The target is an M15 family metallopeptidase from an Armatimonadota bacterium.

Target sequence: MSASKAGLDPEFVKKLNRFEEALAKQDIKVVMTCGYRSLEEQNKLYAKGRTAPGSIVTNARGGYSWHNWGLAADYAFIINGKVTWNGPWDIFGKVAASCGLEWGGGWKKFKDRPHVQWTKGQTLAQMRAAKRARQ

Starting antibody Fv, numbered sequentially along each chain: VH: QVQLVQSGAEVKKPGSSVKVSCKASGYTFTDYDIHWVRQAPGQGLEWMGIITLDYSNTYYNQRFKGRVTITADESTSTAYMELSSLRSEDTAVYYCARTGPFFPVIAYWGQGTLVTVSS VL: DIVMTQTPLSLSVTPGQPASISCRSSQSLFDFEFIPSLHWYLQKPGQSPQLLIYKVLNRGSGVPDRFSGSGSGTDFTLKISRVEAEDVGVYYCMQSHSILPTFGQGTKLEIK

In silico complex, binder last:
């Protein structure tokens, strides 16, 4: 049921595993709902409701989401065997920070409580520039 | 800072058309979708339509049966909503609104434009 | 179309007391990959709507932490832990899960 960790940065995966284990020790069960999304997959998602059928689900083109770089993951809780976003987010955020993860619920603007990331002190613009240089 | 400033109130007769403007500032105009929402006096909010970023696509609430046209002018950073074949029940405050920077959620609203349709 | 039904339609609350507003969708907003696109807006008297909660649980910019959202599937709730005089207005839920966004009817909150 959990999203695959394939495509995520290997060191990020180690942080996520510690994070999930630390939550489990507090009897908090989570499931990863989103991990890596390629630039091509992001652009297809961006196209929904614009040039492709469906609802508009993102304002991010390929390269404008930390998910595109394998450095972000989204979670939900599992409570009574069901996936839910109604759960102990303050604990979730504190545990994420203790594992070296940035928590989207702690942002001053445009919070994203399910989201954790590890930017390594870089910006999305830097990640896009580095990719262009490799081509 | 993001700002959406709409044209002033209008009084219209049934059967005519109205075109409400929405001038954007504080961001790159073509980077964000623009929505239009209306509110009849004492009533709730009703979504009318969207013009997507780069302004190549529109989608309208079918309740309006082709009476709504949403356009944009990049050179003036202005979006427009035109409602034709006006009826008295079209009397409402009309809002333009922009999404937030990362999520497609309406986050910034214009001040609203009262359109009164009366005979 | 997805119909959003709010209850109650009117709410009168003593200052300092909690308030709770329910929003039910006619179709499930569940998607395993994405938290539901369910949002809350507050329209204070004489003002434009303002974003309060987006994607079920995220507070908008400048929104006090006494506001919280929850829910999944078809059932969503906005809670105010301690109502203050400045919270007076009409609260709307709104879904953007489908290509046609729809609002609830609104819940008017008043101070007793």
């Amino acid at each position: 049921m959990s999203a695959s960790k394939a495509g995520l940065d290997p060191e990020f995966v180690k942080k996520l595993n510690r994070f999930e284990e630390a939550l489990a020790k507090q009897d908090i069960k989570v499931v990863m709902t989103c991990g890596y999304r390629s630039l091509e997959e992001q652009n297809k998602l961006y196209a929904k409701g614009r040039t492709a059928p469906g609802s508009i689900v993102t304002n991010a083109r390929g390269g404008y989401s930390w998910h595109n770089w394998g450095l972000a993951a989204d979670y939900a809780f599992i409570i009574n065997g069901k996936v839910t976003w109604n759960g102990p987010w303050d604990i979730f955020g504190k545990v994420a920070a203790s594992c070296g993860l940035e928590w989207g619920g702690g942002w001053k603007k445009f919070k994203d409580r399910p989201h954790v990331q590890w930017t390594k002190g870089q910006t999305l613009a830097q990640m896009r520039a580095a990719k262009r240089a490799r081509q | 800072q993001v700002q959406l400033v709409q044209s002033g109130a209008e009084v219209k007769k049934p059967g005519s058309s109205v075109k409400v403007s929405c001038k954007a500032s504080g961001y790159t105009f073509t980077d964000y979708d623009i929505h239009w929402v209306r509110q009849a006096p004492g009533q709730g909010l009703e979504w009318m339509g969207i013009i997507t970023l780069d302004y190549s696509n529109t989608y309208y609430n079918q309740r309006f049966k082709g009476r709504v046209t949403i356009t944009a002018d990049e050179s003036t950073s202005t979006a427009y909503m035109e409602l034709s074949s006006l009826r008295s029940e079209d009397t409402a405050v009309y809002y333009c609104a922009r999404t937030g920077p990362f999520f497609p959620v309406i986050a910034y609203w214009g001040q609203g434009t009262l359109v009164t349709v009366s005979s | 179309d997805i119909v959003m039904t709010q209850t109650p339609l009117s709410l009168s609350v003593t200052p300092g007391q909690p308030a709770s507003i329910s929003c039910r969708s006619s179709q499930s907003l569940f998607d395993f990959e994405f938290i539901p696109s369910l949002h809350w807006y507050l329209q204070k008297p004489g003002q434009s709507p303002q974003l309060l909660i987006y994607k079920v649980l995220n507070r908008g910019s400048g929104v006090p932490d006494r506001f919280s959202g929850s829910g999944s599937g078809t059932d969503f709730t906005l809670k105010i832990s301690r109502v203050e005089a400045e919270d007076v207005g009409v609260y709307y839920c709104m879904q953007s899960h489908s290509i046609l966004p729809t609002f609830g009817q609104g819940t008017k909150l008043e101070i007793k």

All structures and binding effects described here are computed, and none has been measured.

## Step 1: light F32I

Light Phe32 in CDR-L1, which rests against target Met1, Val31 and Thr33, becomes isoleucine. Predicted affinity decreases. Ile32 only grazes Thr33, and nearby light Phe30 loses target Val83 and Trp85, suggesting that the large ring helps seat this part of the loop.

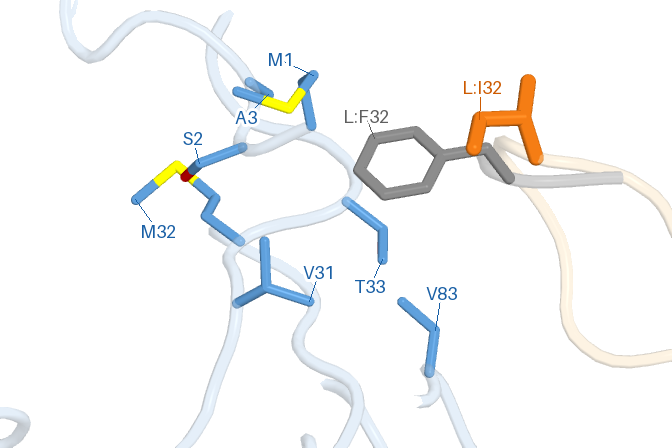
Light F32I near target Met1, Val31 and Thr33, with the old side chain gray, the new one orange and target residues blue. In every panel, a dashed line is a polar contact in that particular model; a bond that most other predictions lack is treated as absent in the text.

## Step 2: heavy F103P

Proline replaces heavy Phe103 in CDR-H3, which touches target Asp112 and hydrogen-bonds through its backbone to target Asn59. The variant underperforms in silico. Pro103 makes no stable contact, although heavy Pro101 gains a backbone bond to Asn59. Proline's constrained backbone, which lacks an amide hydrogen, may suit this position poorly.

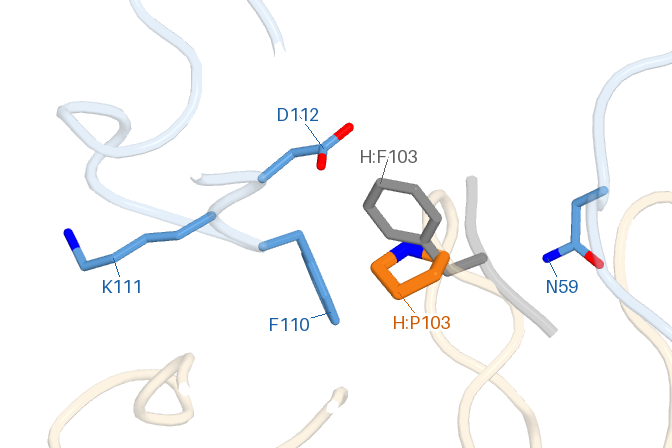
Heavy F103P beside target Asn59 and Asp112.

## Step 3: light N58Y

In CDR-L2, light Asn58 contacts target Lys111 and Asp112 and hydrogen-bonds to the backbone of target Arg113. Tyrosine here is predicted to be very harmful. No reliable pose emerges, but the bulky ring plausibly cannot reproduce the small amide's bond.

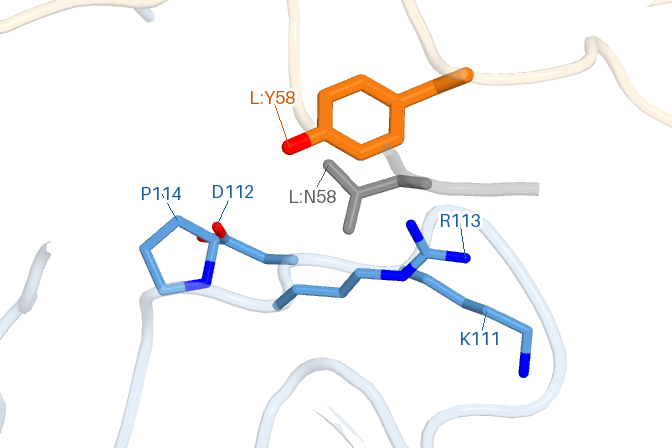
Light N58Y with target Lys111, Asp112 and Arg113.

## Step 4: light Y54F

This change removes the hydroxyl of light Tyr54, a framework residue that lies against target Phe110 and Lys111 and hydrogen-bonds to their backbones. It is expected to reduce affinity. The modelled complex is too uncertain to interpret, though lost hydrogen bonding is a likely cause.

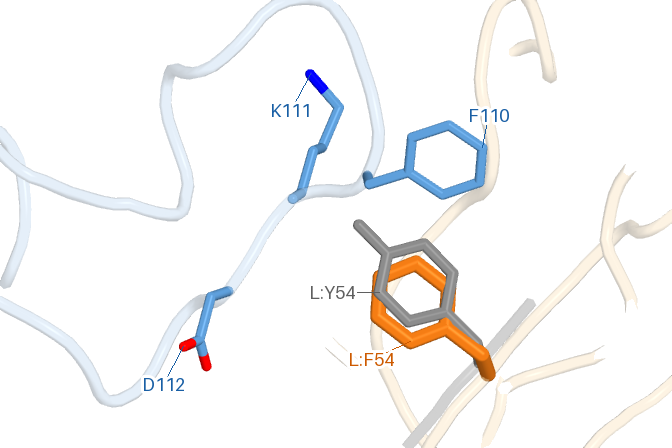
Light Y54F beside target Phe110 and Lys111.

## Step 5: heavy T52Y

Heavy Thr52 in CDR-H2 sits against target Arg50. With tyrosine in its place, predicted affinity decreases sharply. The antibody cannot be placed with confidence, so crowding near Arg50 is only a possible explanation.

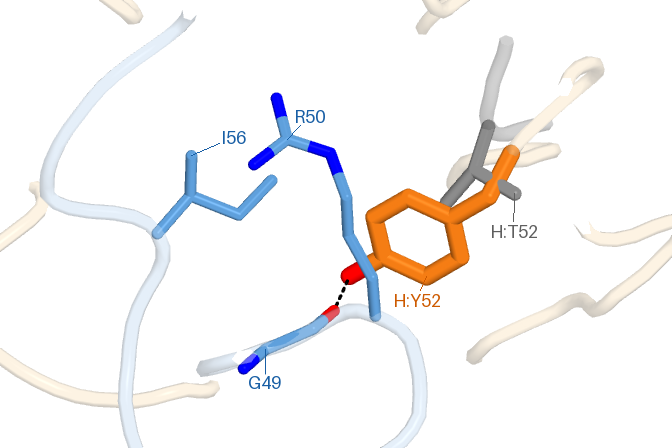
Heavy T52Y near target Gly49, Arg50 and Ile56.

## Step 6: light L57I

Light Leu57 in CDR-L2, which contacts target Trp85, Trp89 and Arg113, becomes its isomer isoleucine. Predicted affinity increases sharply, and the variant replaces the starting design as the parent sequence.

Ile57 keeps those partners, adds target Pro114 and forms a hydrogen bond from its own backbone to Arg113. Light Phe32 also reaches target Val83. Branching closer to the backbone probably fits this surface better while preserving hydrophobic character.

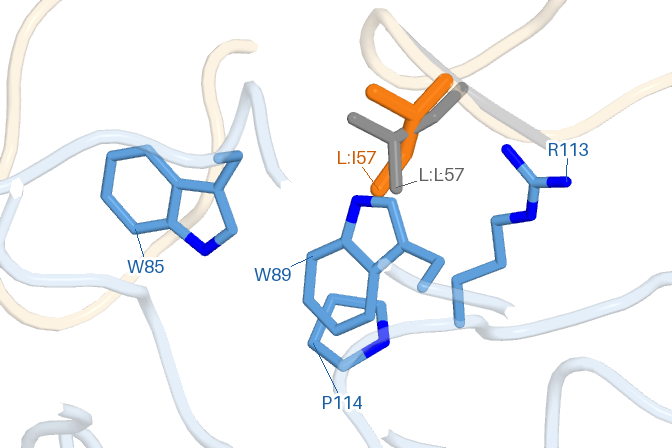
Light L57I among target Trp85, Trp89, Arg113 and Pro114.

## Step 7: light F32R

Arginine replaces light Phe32, which now touches target Met1, Ser2, Val31, Thr33 and Val83. The change is predicted to be harmful. Arg32 retains only Met1, and light Phe30 again loses target Val83 and Trp85. Since neither isoleucine nor arginine substitutes well, this largely nonpolar patch seems to prefer an aromatic ring.

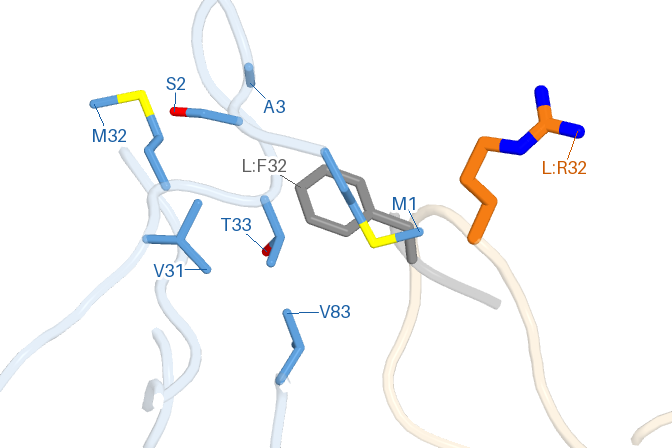
Light F32R near target Met1, Val31, Thr33 and Val83.

## Step 8: heavy D33E

Heavy Asp33 in CDR-H1 forms a salt bridge with target Arg50. Lengthening it to glutamate is predicted to be harmless but no real help, so the parent sequence keeps aspartate. Glu33 preserves the bridge and touches target Ile56, while other heavy-chain contacts come and go. Charge appears to matter more than length.

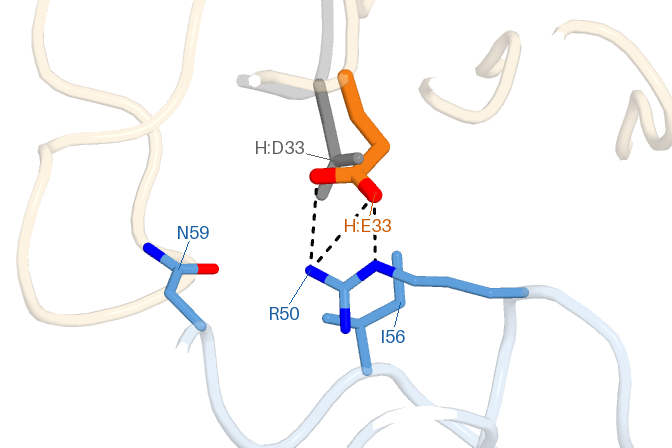
Heavy D33E with target Arg50 and Ile56.

## Step 9: light N58V

Light Asn58, still touching target Lys111 and bonded to the backbone of target Arg113, becomes valine. The variant underperforms badly in silico and yields no dependable pose. Valine is close to asparagine in size, so this result and the tyrosine one together point to loss of the amide more than to bulk alone.

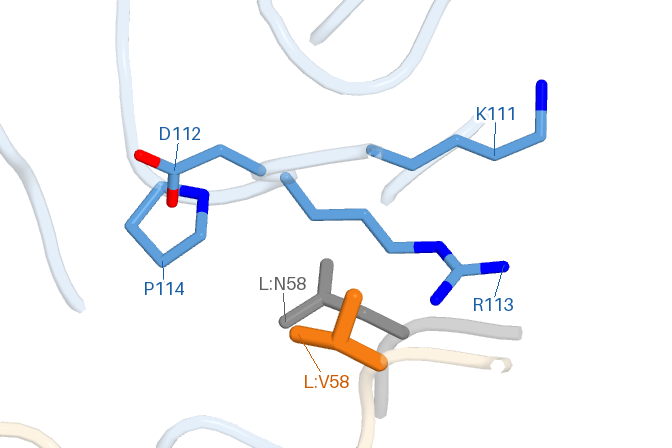
Light N58V beside target Lys111 and Arg113.

## Step 10: light I99R

In CDR-L3, light Ile99 lies against target Gly54. Arginine here is expected to enhance affinity and is carried forward. Arg99 touches the same glycine, while heavy Leu53 loses its contact with target Arg50, so the contacts do not explain the gain.

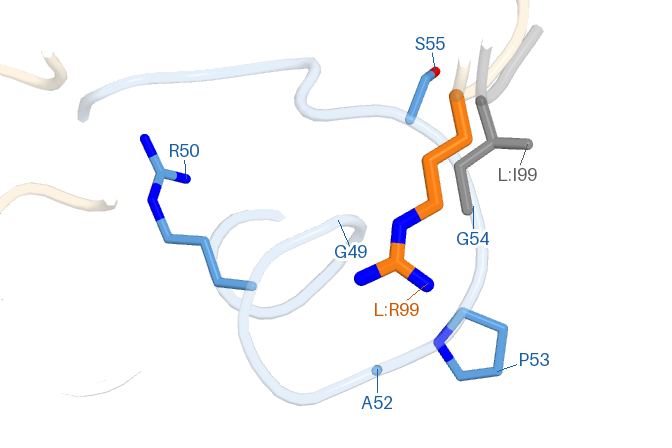
Light I99R near target Pro53, Gly54 and Ser55.

## Step 11: light Y54F

Phenylalanine is tried at light position 54 in the current parent sequence, where Tyr54 contacts target Phe110 and Lys111 and bonds to the latter's backbone. Predicted affinity decreases greatly.

Phe54 keeps only Phe110. Light Phe30 and Phe32 also lose contacts, although the heavy chain gains some. Both tests of this change suggest that the hydroxyl helps anchor the light chain.

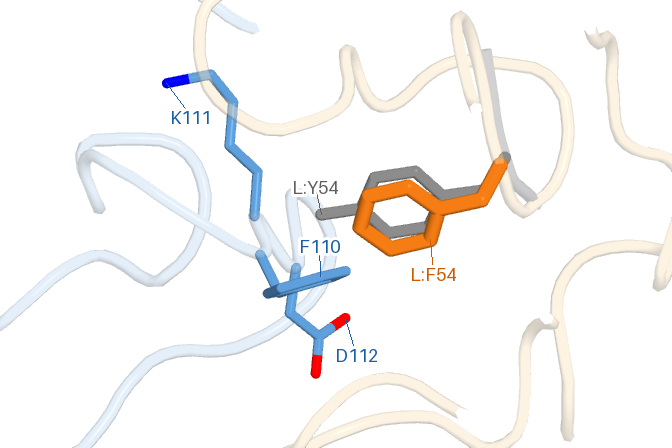
Light Y54F with target Phe110, Lys111 and Asp112.

## Step 12: light I35G

Light Ile35 in CDR-L1 leans on target Trp85, and glycine removes its side chain. The variant outperforms the parent sequence in silico and takes its place. Gly35 hardly reaches Trp85, but light Phe34 now meets target Val57, and light Ser61 meets target Lys109. Less bulk or greater backbone freedom may let the light chain settle more favorably.

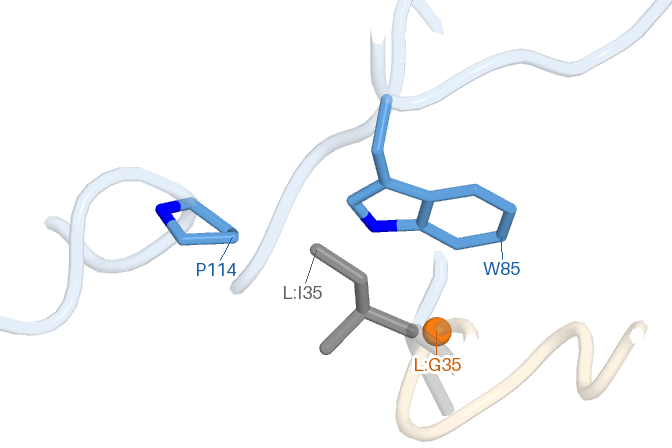
Light I35G near target Trp85 and Pro114.

## Step 13: light I57F

Phenylalanine replaces light Ile57, which nestles among target Trp85, Trp89, Arg113 and Pro114. This is expected to reduce affinity. Phe57 keeps the backbone bond to Arg113 but packs against Trp85 alone, and light Ser61 loses target Lys109. With isoleucine ahead of both leucine and phenylalanine, shape seems more important here than hydrophobic bulk.

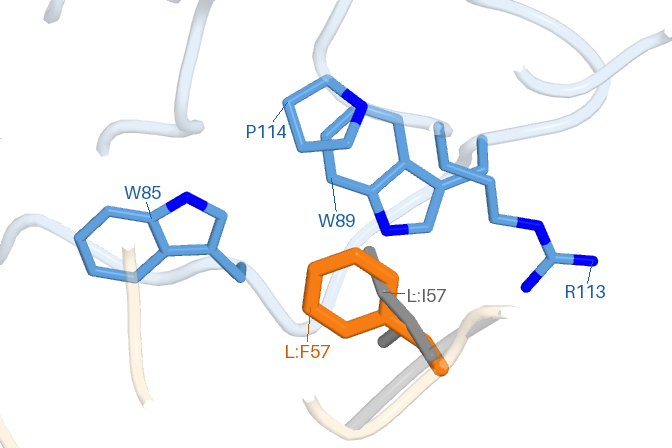
Light I57F among target Trp85, Trp89, Arg113 and Pro114.

## Step 14: light R59Q

Light Arg59 in CDR-L2, whose positive charge sits close to that of target Arg113, becomes neutral glutamine. Predicted affinity is essentially unchanged, and the change is not kept. Gln59 touches target Lys111, and light Ser61 gains target Phe110. The apparent repulsion probably costs little, perhaps because solvent screens it.

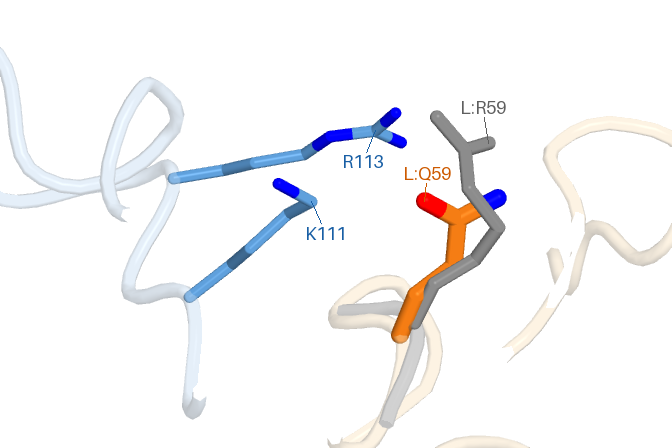
Light R59Q beside target Lys111 and Arg113.

## The resulting design

The best design in the series carries light L57I + I99R + I35G. It far outperforms the starting design in silico, and its interface is modelled with confidence.

Final sequence: VH: QVQLVQSGAEVKKPGSSVKVSCKASGYTFTDYDIHWVRQAPGQGLEWMGIITLDYSNTYYNQRFKGRVTITADESTSTAYMELSSLRSEDTAVYYCARTGPFFPVIAYWGQGTLVTVSS VL: DIVMTQTPLSLSVTPGQPASISCRSSQSLFDFEFGPSLHWYLQKPGQSPQLLIYKVINRGSGVPDRFSGSGSGTDFTLKISRVEAEDVGVYYCMQSHSRLPTFGQGTKLEIK

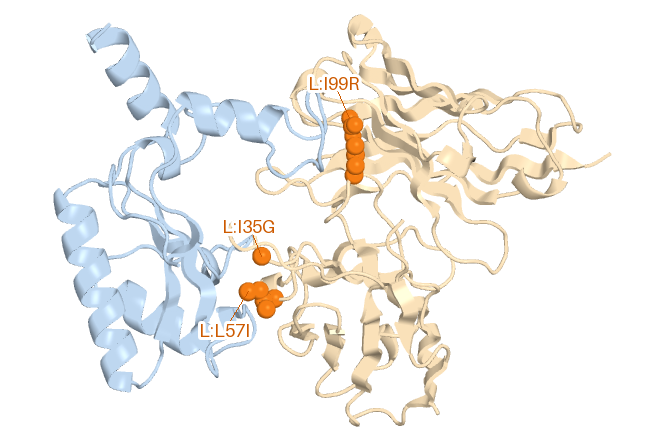
The whole final complex, with the target pale blue, the antibody pale orange and the changes light L57I + I99R + I35G as orange spheres.

The predictions favor a binder that combines well-shaped hydrophobic side chains with hydrogen bonds to the target's backbone. On the light chain, that means isoleucine at 57 against target Trp85, Trp89 and Pro114, and an aromatic ring at 32 against target Val31, Thr33 and Val83. It also means keeping the hydroxyl of light Tyr54 and the amide of light Asn58 for the backbones of target Lys111 and Arg113. Glycine at light 35 and arginine at light 99 are each preferred to isoleucine, for less certain reasons.

On the heavy chain, either acidic residue at 33 pairs with target Arg50, compact Thr52 sits against that same arginine, and CDR-H3 hydrogen-bonds to target Asn59. The predictions argue against proline at heavy 103, large rings at heavy 52 or light 57, giving up the ring at light 32, and removing the hydrogen-bonding groups at light 54 and 58.